# Designing a nanobody against a Metabacillus fastidiosus enzyme

The target is the bifunctional adenosylcobinamide kinase/adenosylcobinamide-phosphate guanylyltransferase of Metabacillus fastidiosus.

Target sequence: MHFVCGGAFQGKKKWVKSFYKLDDEQCRCFNGYSELVFPDLSSCNGIVIIEGIEMMIQSFGSVNARQEFRSILEQWMDWILSSVQNKLIIIGCEIGMGIVPLEKENRVWRDIVGWCYQDIAARASRVDKVWCGLAERLK

Starting nanobody: EVQLVESGGGLVQPGGSLTLSCAASGFTFSSYNMAWYRQAPGKKRELVAFILIRGSIFYMDSVKGRFTISRDNAKNSVYLQMNSLRAEDTAVYYCAAVNNRLFTQSWGQGTLVTVSS

Predicted complex (target, then binder):
């Protein structure tokens, strides 16, 4: 599993496609800004890109979101292990860059997304941060 | 089975207002996150706003301060109040119901909003 993070508009998806030398027909893409539901990967084969993961996480609507997300990650990890052709790339926008939000709800969701990003990174075999189209490997 | 019926679309002048409604049936409405999407001609469908079962709300930046999403669990309905409408708000507006425990997102058939003079 490859986790790619960075701020909004940093060229994360473009960098991923360039790094793996992919066009739009060589991967199955899911976007949290297009659909809030987490994808069921059981019907997929090959390379999957999930972007906007922060939107999907925010759509859980419960204080148990981290535990529910861990269950989804376990299902996705099982999918990766089910075939050598299966590769998962998760793209997330960094939220809460050191400034505490004024609204309580935004602070709660910032913290939940941050904890879920830690859970992704712990399970990923590779982590990159993208800034201005340039990547720094963190894991 | 989830059924979503949008209404309230129509023709409006720039600067005008509309209220969209979405009537839901076939599920426990209070257990679903609700969203409004829109699709302009020749463009991809994009998220406009969503409202969680616990009350948290998100807006697309271009509509923030002009649009208001709300829900009424007693009437199994979600609403989109659209104020200060602009030509770029012209689109088919879709209601969506999201259940991440079932890995499902259901769609209505849409209602057309046209903003023109």

Every structure here, and every verdict on whether a change helps, hurts or preserves binding, is computed rather than measured.

## Round 1: What does R54D/T104F do?

Prediction: a gain over the start, making this variant the current lead.

In the binder's CDR2, Arg54 grazes target Ser62, and the shorter, acidic Asp54 grazes Gly61 as well. Position 104, in CDR3, only brushes target Val37 either way. Elsewhere, framework Tyr37 and Leu47 gain hydrogen bonds to the target backbone at Leu36 and Tyr33, binder Phe50 reaches target Gln58, and binder Leu52 leaves target Trp109. The benefit may come from this adjusted fit, though neither change can be credited alone.

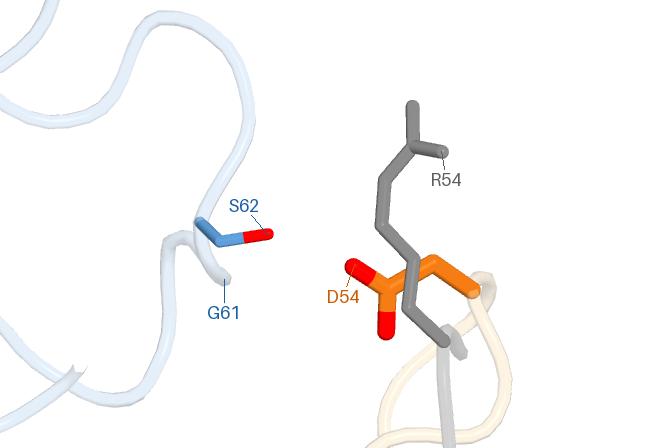
R54D beside target Gly61 and Ser62, with the old side chain gray, the new one orange and target residues blue. The close-ups each come from a single predicted structure, whose polar contacts are dashed; some don't hold up in repeat predictions, and the text doesn't count them.

## Round 2: How does N33V/F103L fare?

Prediction: it scores above the current lead, and both changes carry forward.

In CDR1, Val33 gives up Asn33's hydrogen bond to the backbone of target Ser59. In CDR3, Leu103 stays against target Phe38 and Asp40 but lacks the phenylalanine's reach to Pro39, Ile72 and Gln75. These lost contacts do not explain the gain.

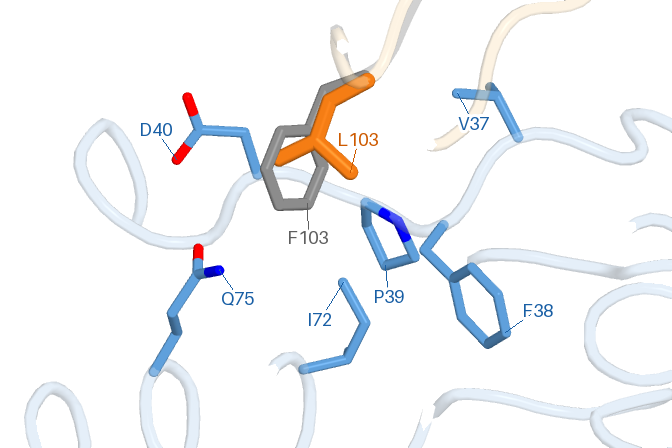
F103L with target Phe38, Pro39, Asp40, Ile72 and Gln75.

## Round 3: What happens with N100L?

Prediction: binding is reduced, so Asn100 stays.

This CDR3 asparagine hydrogen-bonds to target Ser59 and the backbone of Leu36 and Phe38, while nestling against Val37, Phe38 and Phe60. Leucine is similar in size, but its side chain cannot hydrogen-bond, and it only rests on Ser59 and Phe60. Binder Tyr37 and Leu47 also lose contacts with target Leu36, and binder Arg101 loses its salt bridge to target Glu68. The site appears to need a polar group.

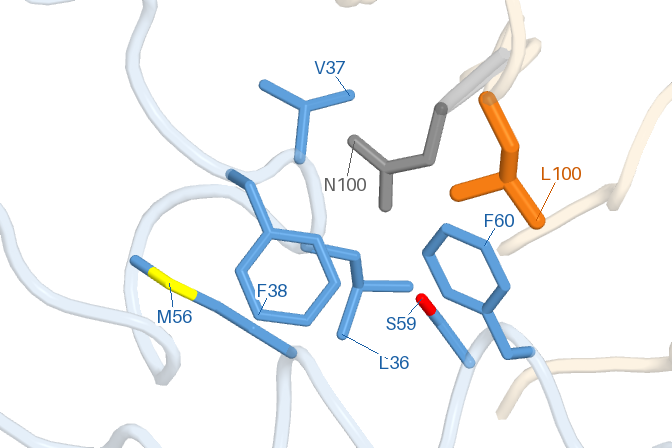
N100L among target Leu36, Val37, Phe38, Ser59 and Phe60.

## Round 4: Where does S56T/L102R land?

Prediction: binding is essentially unchanged, and the current lead stands.

Neither binder position, 56 in CDR2 or 102 in CDR3, holds a lasting contact with the target before or after. That probably explains why even an added charge is tolerated.

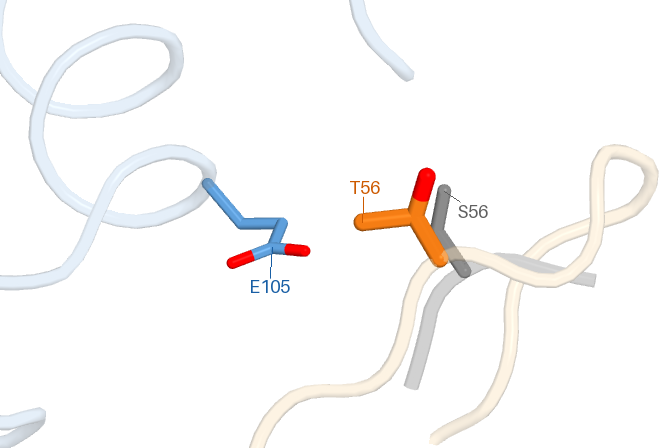
S56T shown with target Glu105.

## Round 5: What comes of S56H/R101S?

Prediction: the pair is deleterious and is set aside.

Binder His56 remains out of steady contact. In CDR3, Ser101 replaces the arginine's salt bridge to target Glu68 with a hydrogen bond. Losing the charge pairing is a plausible cause, although the histidine may contribute.

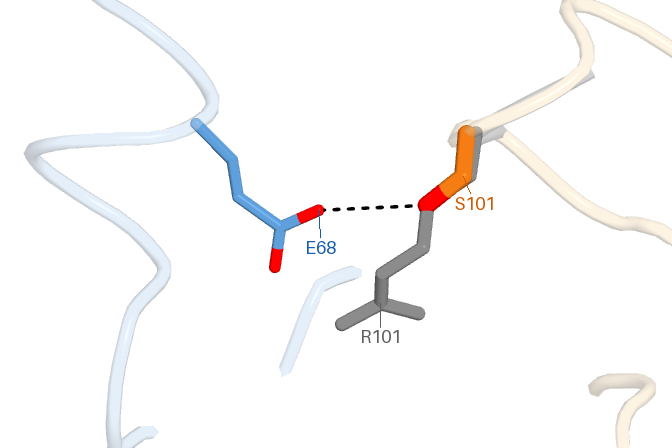
R101S with target Glu68.

## Round 6: How does V98I/N100S compare?

Prediction: it scores below the current lead and is dropped.

In CDR3, Ile98 lies against target Leu36 and Val37 just as valine does. Binder Ser100 keeps the hydrogen bond to target Ser59 but loses those to the Leu36 and Phe38 backbone, along with the Val37 contact. Serine is polar, yet seems too short to span the site.

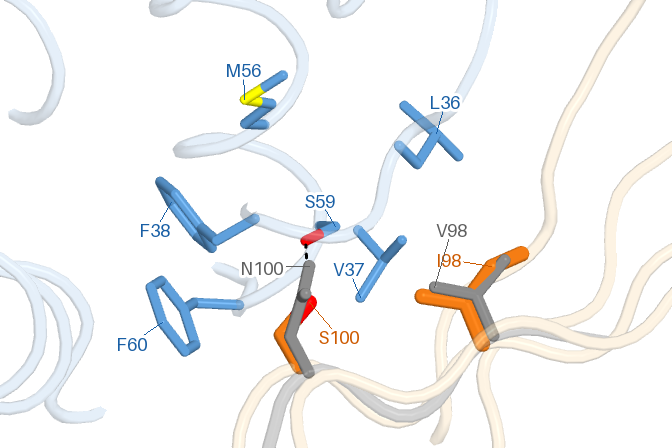
V98I/N100S with target Leu36, Val37, Phe38, Ser59 and Phe60.

## Round 7: What is the effect of F50I/F58W?

Prediction: a loss, so both CDR2 phenylalanines remain.

Binder Phe50 covers target Leu36, Met55 and Gln58, whereas the smaller Ile50 reaches only Leu36. Tryptophan at 58 trades target Trp109 for Tyr33 and Met55. Binder Asp54 gains a hydrogen bond to target Ser62, but framework Met60 and Trp107 come away from target Tyr33 and Glu35. Redistributing bulk may unsettle the surrounding fit.

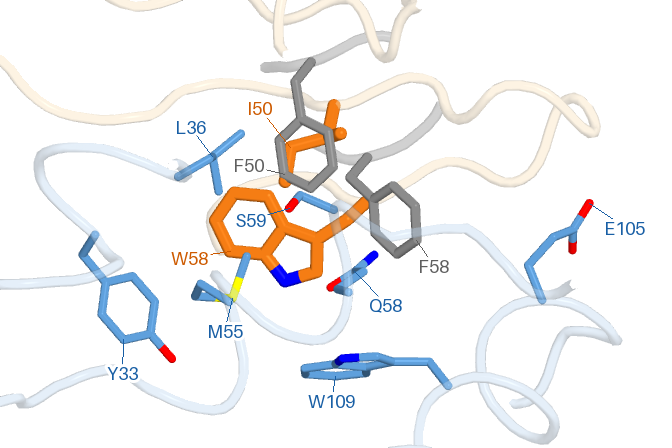
F50I/F58W with target Tyr33, Leu36, Met55, Gln58 and Trp109.

## Round 8: What about N100S/R101P?

Prediction: this variant is less likely to bind, by the model, and is not kept.

Binder Ser100 again misses the hydrogen bonds to the target backbone. Pro101 meets target Phe60 but cannot form a salt bridge with Glu68, and binder Leu103 picks up target Ile72. The added nonpolar contacts apparently do not repay the lost polar ones.

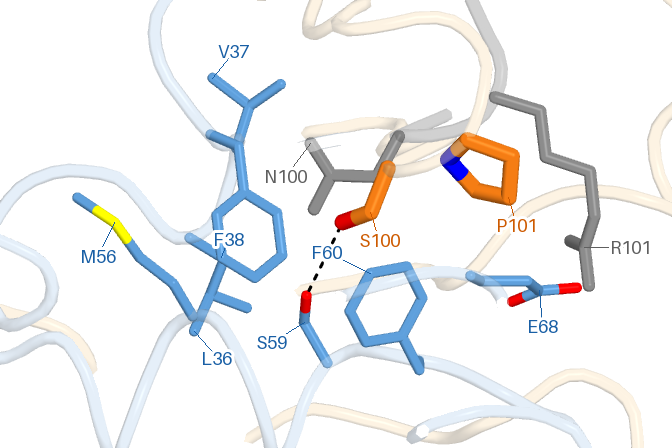
N100S/R101P with target Leu36, Phe38, Ser59, Phe60 and Glu68.

## Round 9: How does F58Y/R101N turn out?

Prediction: a large loss, leaving the current lead in place.

Beforehand, binder Phe58 leans on target Trp109 and binder Arg101 pairs with target Glu68. The variant cannot be placed reliably on the target, so its contacts are unknown. The added hydroxyl, the missing charge or both could be responsible.

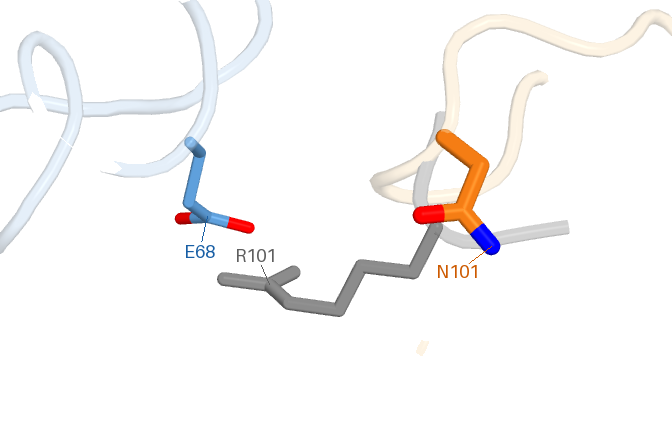
R101N overlaid on the current lead's pose, with target Glu68.

## Round 10: What follows from V33Y/Q105M?

Prediction: binding is sharply reduced, and neither change is kept.

In CDR3, Gln105 lies along target Glu35 and Val37 and hydrogen-bonds to the backbone of Leu36 and Val37. Methionine lacks its amide, while tyrosine adds bulk where binder Val33 skims target Ser59. Either might disrupt the fit, but there is no trustworthy model of this complex to check.

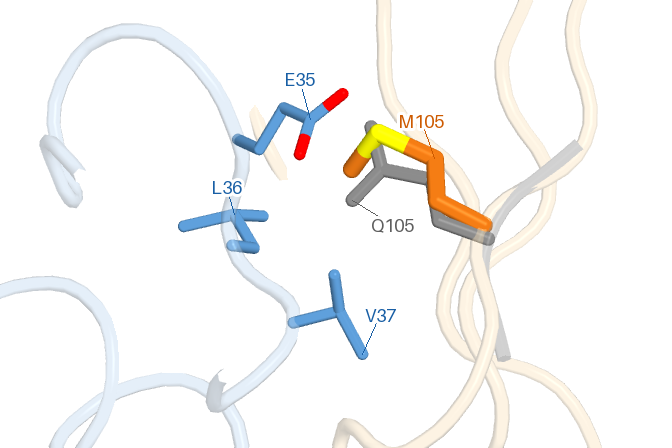
Q105M superimposed on the current lead's pose, with target Glu35, Leu36 and Val37.

## Round 11: What does F50N/F104M do?

Prediction: the pair is roughly neutral and is not adopted.

Binder Asn50 still touches target Leu36, loses Met55 and now hydrogen-bonds to Gln58. Binder Met104, like phenylalanine, hardly meets target Val37. Meanwhile, binder Leu52 gains contact with target Gln58, and framework Met60 leaves target Tyr33. The new contacts may offset the missing ring, suggesting that position 50 need not be aromatic.

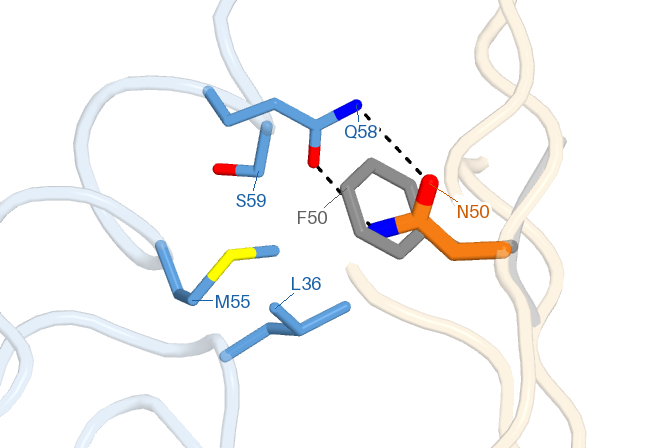
F50N with target Leu36, Met55, Gln58 and Ser59.

## Round 12: How does L52T fare?

Prediction: binding is improved, and this becomes the current lead.

In CDR2, Leu52 contacts target Ser59 and Trp109, while the smaller Thr52 sits against Ser59 and Gly61. Nearby, binder Asp54 gains a hydrogen bond to the backbone of target Ser62. A compact side chain probably lets CDR2 settle closer to this target loop.

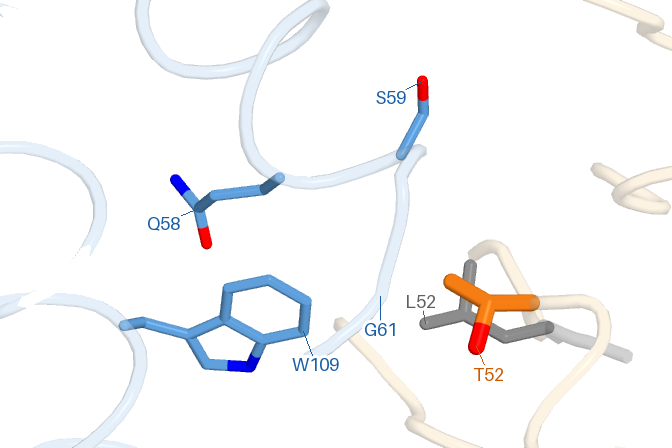
L52T with target Gln58, Ser59, Gly61 and Trp109.

## Round 13: Where does D54E/R101N land?

Prediction: it scores below the current lead and is discarded.

Binder Asp54 now rests on target Gly61 and hydrogen-bonds to both the backbone and side chain of Ser62. Glutamate, one carbon longer, merely skims that loop. Binder Thr52 also loses target Ser59, and framework Lys64 loses its salt bridge to target Glu103. Binder position 101 has only marginal contact with target Glu68 in either design, so the extra length at 54 is a plausible, unproven cause.

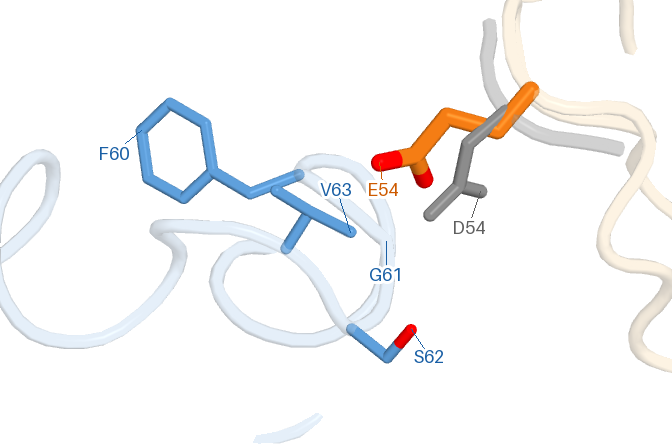
D54E beside target Phe60, Gly61, Ser62 and Val63.

## Round 14: What happens with F50L/F58V?

Prediction: the combination is deleterious, so the current lead holds.

Binder Leu50 keeps target Leu36 but gives up Gln58 and Ser59. Binder Val58 keeps target Gln58 and exchanges Met55 for Trp109. As in round 7, an aliphatic residue at 50 covers less surface without offering asparagine's hydrogen bond, though both rounds also alter position 58.

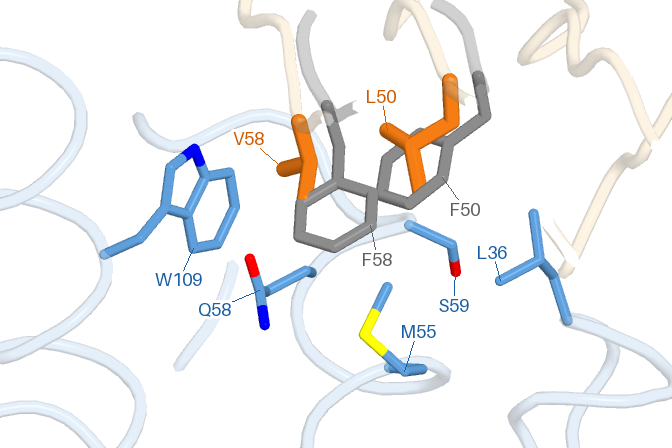
F50L/F58V with target Leu36, Met55, Gln58, Ser59 and Trp109.

## Round 15: What comes of L103V/Q105R?

Prediction: the variant is much less likely to bind and goes no further.

Binder Val103 touches target Val37 instead of Phe38 and Asp40. Arg105 forms a salt bridge with target Glu35 but forfeits glutamine's hydrogen bonds to the Leu36 and Val37 backbone. Binder Val98 and Asn100 lose target Val37, and the bridge from binder Lys64 to target Glu103 breaks. The new charge pair seems a poor substitute for a closely fitted CDR3.

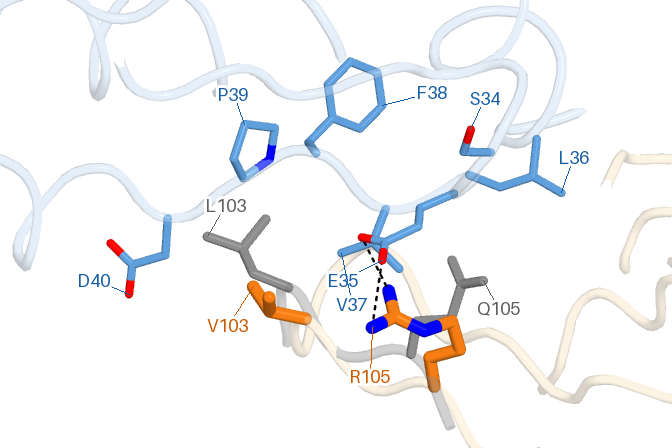
L103V/Q105R with target Glu35, Leu36, Val37, Phe38 and Asp40.

## Round 16: How does N100Q/F104M compare?

Prediction: the pair is beneficial, and both changes join the current lead.

Binder Gln100 preserves asparagine's hydrogen bonds to target Ser59 and the Leu36 and Phe38 backbone, plus its packing against Val37, Phe38 and Phe60. Binder position 104 still only brushes target Val37. The longer amide might offer better geometry, but the unchanged contacts leave the gain unexplained.

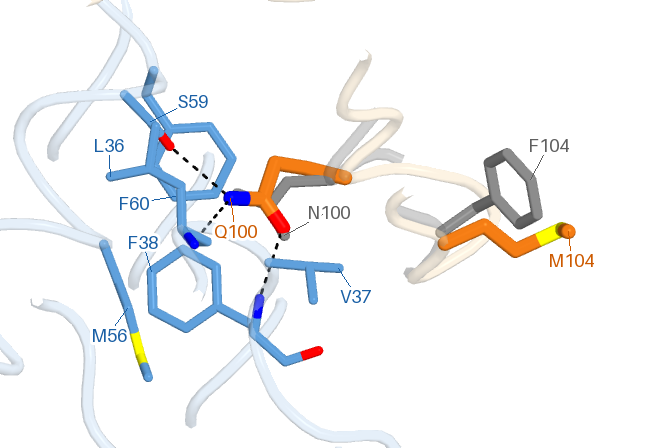
N100Q/F104M with target Leu36, Val37, Phe38, Ser59 and Phe60.

## Round 17: What is the effect of F50D/L103F?

Prediction: a large loss, and neither change is carried forward.

Binder Phe50 lies against target Leu36, Gln58 and Ser59, and binder Leu103 against target Phe38 and Asp40. The variant has no dependable bound arrangement to compare. Since earlier designs accommodate Phe103 and Asn50, suspicion falls on burying a negative charge beside target Leu36, though that change is not tested alone.

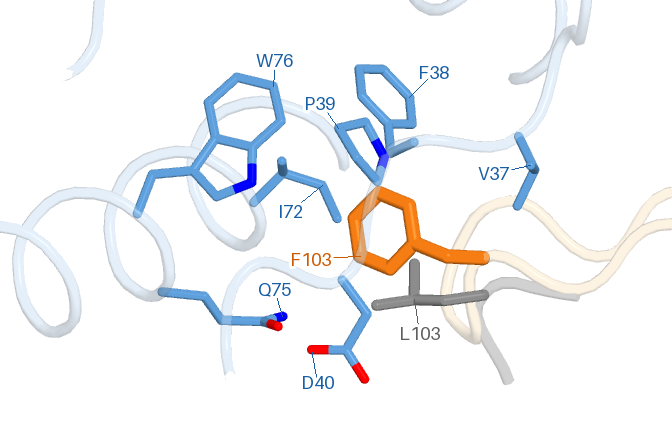
L103F laid over the current lead's pose, with target Phe38, Pro39, Asp40, Ile72 and Gln75.

## What this target wants from a binder

The best design comes from round 16. It carries N33V/L52T/R54D/N100Q/F103L/T104M, scores far above the start and has a confidently predicted interface.

Final nanobody: EVQLVESGGGLVQPGGSLTLSCAASGFTFSSYVMAWYRQAPGKKRELVAFITIDGSIFYMDSVKGRFTISRDNAKNSVYLQMNSLRAEDTAVYYCAAVNQRLLMQSWGQGTLVTVSS

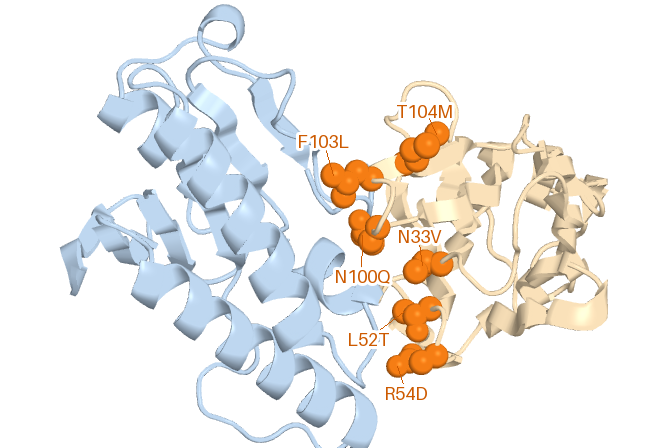
The final complex, with the target pale blue, the binder pale orange and side chains that differ from the start as orange spheres.

The predictions favor a binder that grips the target loop from Tyr33 to Asp40. Glutamines at binder positions 100 and 105 hydrogen-bond to its backbone, while Val98 and Leu103 supply nonpolar packing. Framework Tyr37, Leu47, Met60 and Trp107 meet the same loop, and Lys64 pairs with target Glu103.

In CDR2, the model prefers a compact Thr52 and a short, acidic Asp54 against the target's Ser59 to Val63 stretch. Phenylalanines at binder positions 50 and 58 cover the patch around target Leu36, Met55 and Gln58, although asparagine appears tolerable at 50. Binder positions 56, 102 and 104 make little contact.

The clearest predicted hazard is removing the amide at binder position 100. Paired changes also argue, less directly, against replacing Gln105, Arg101 or Phe58, lengthening Asp54, or putting an aliphatic or acidic residue at 50.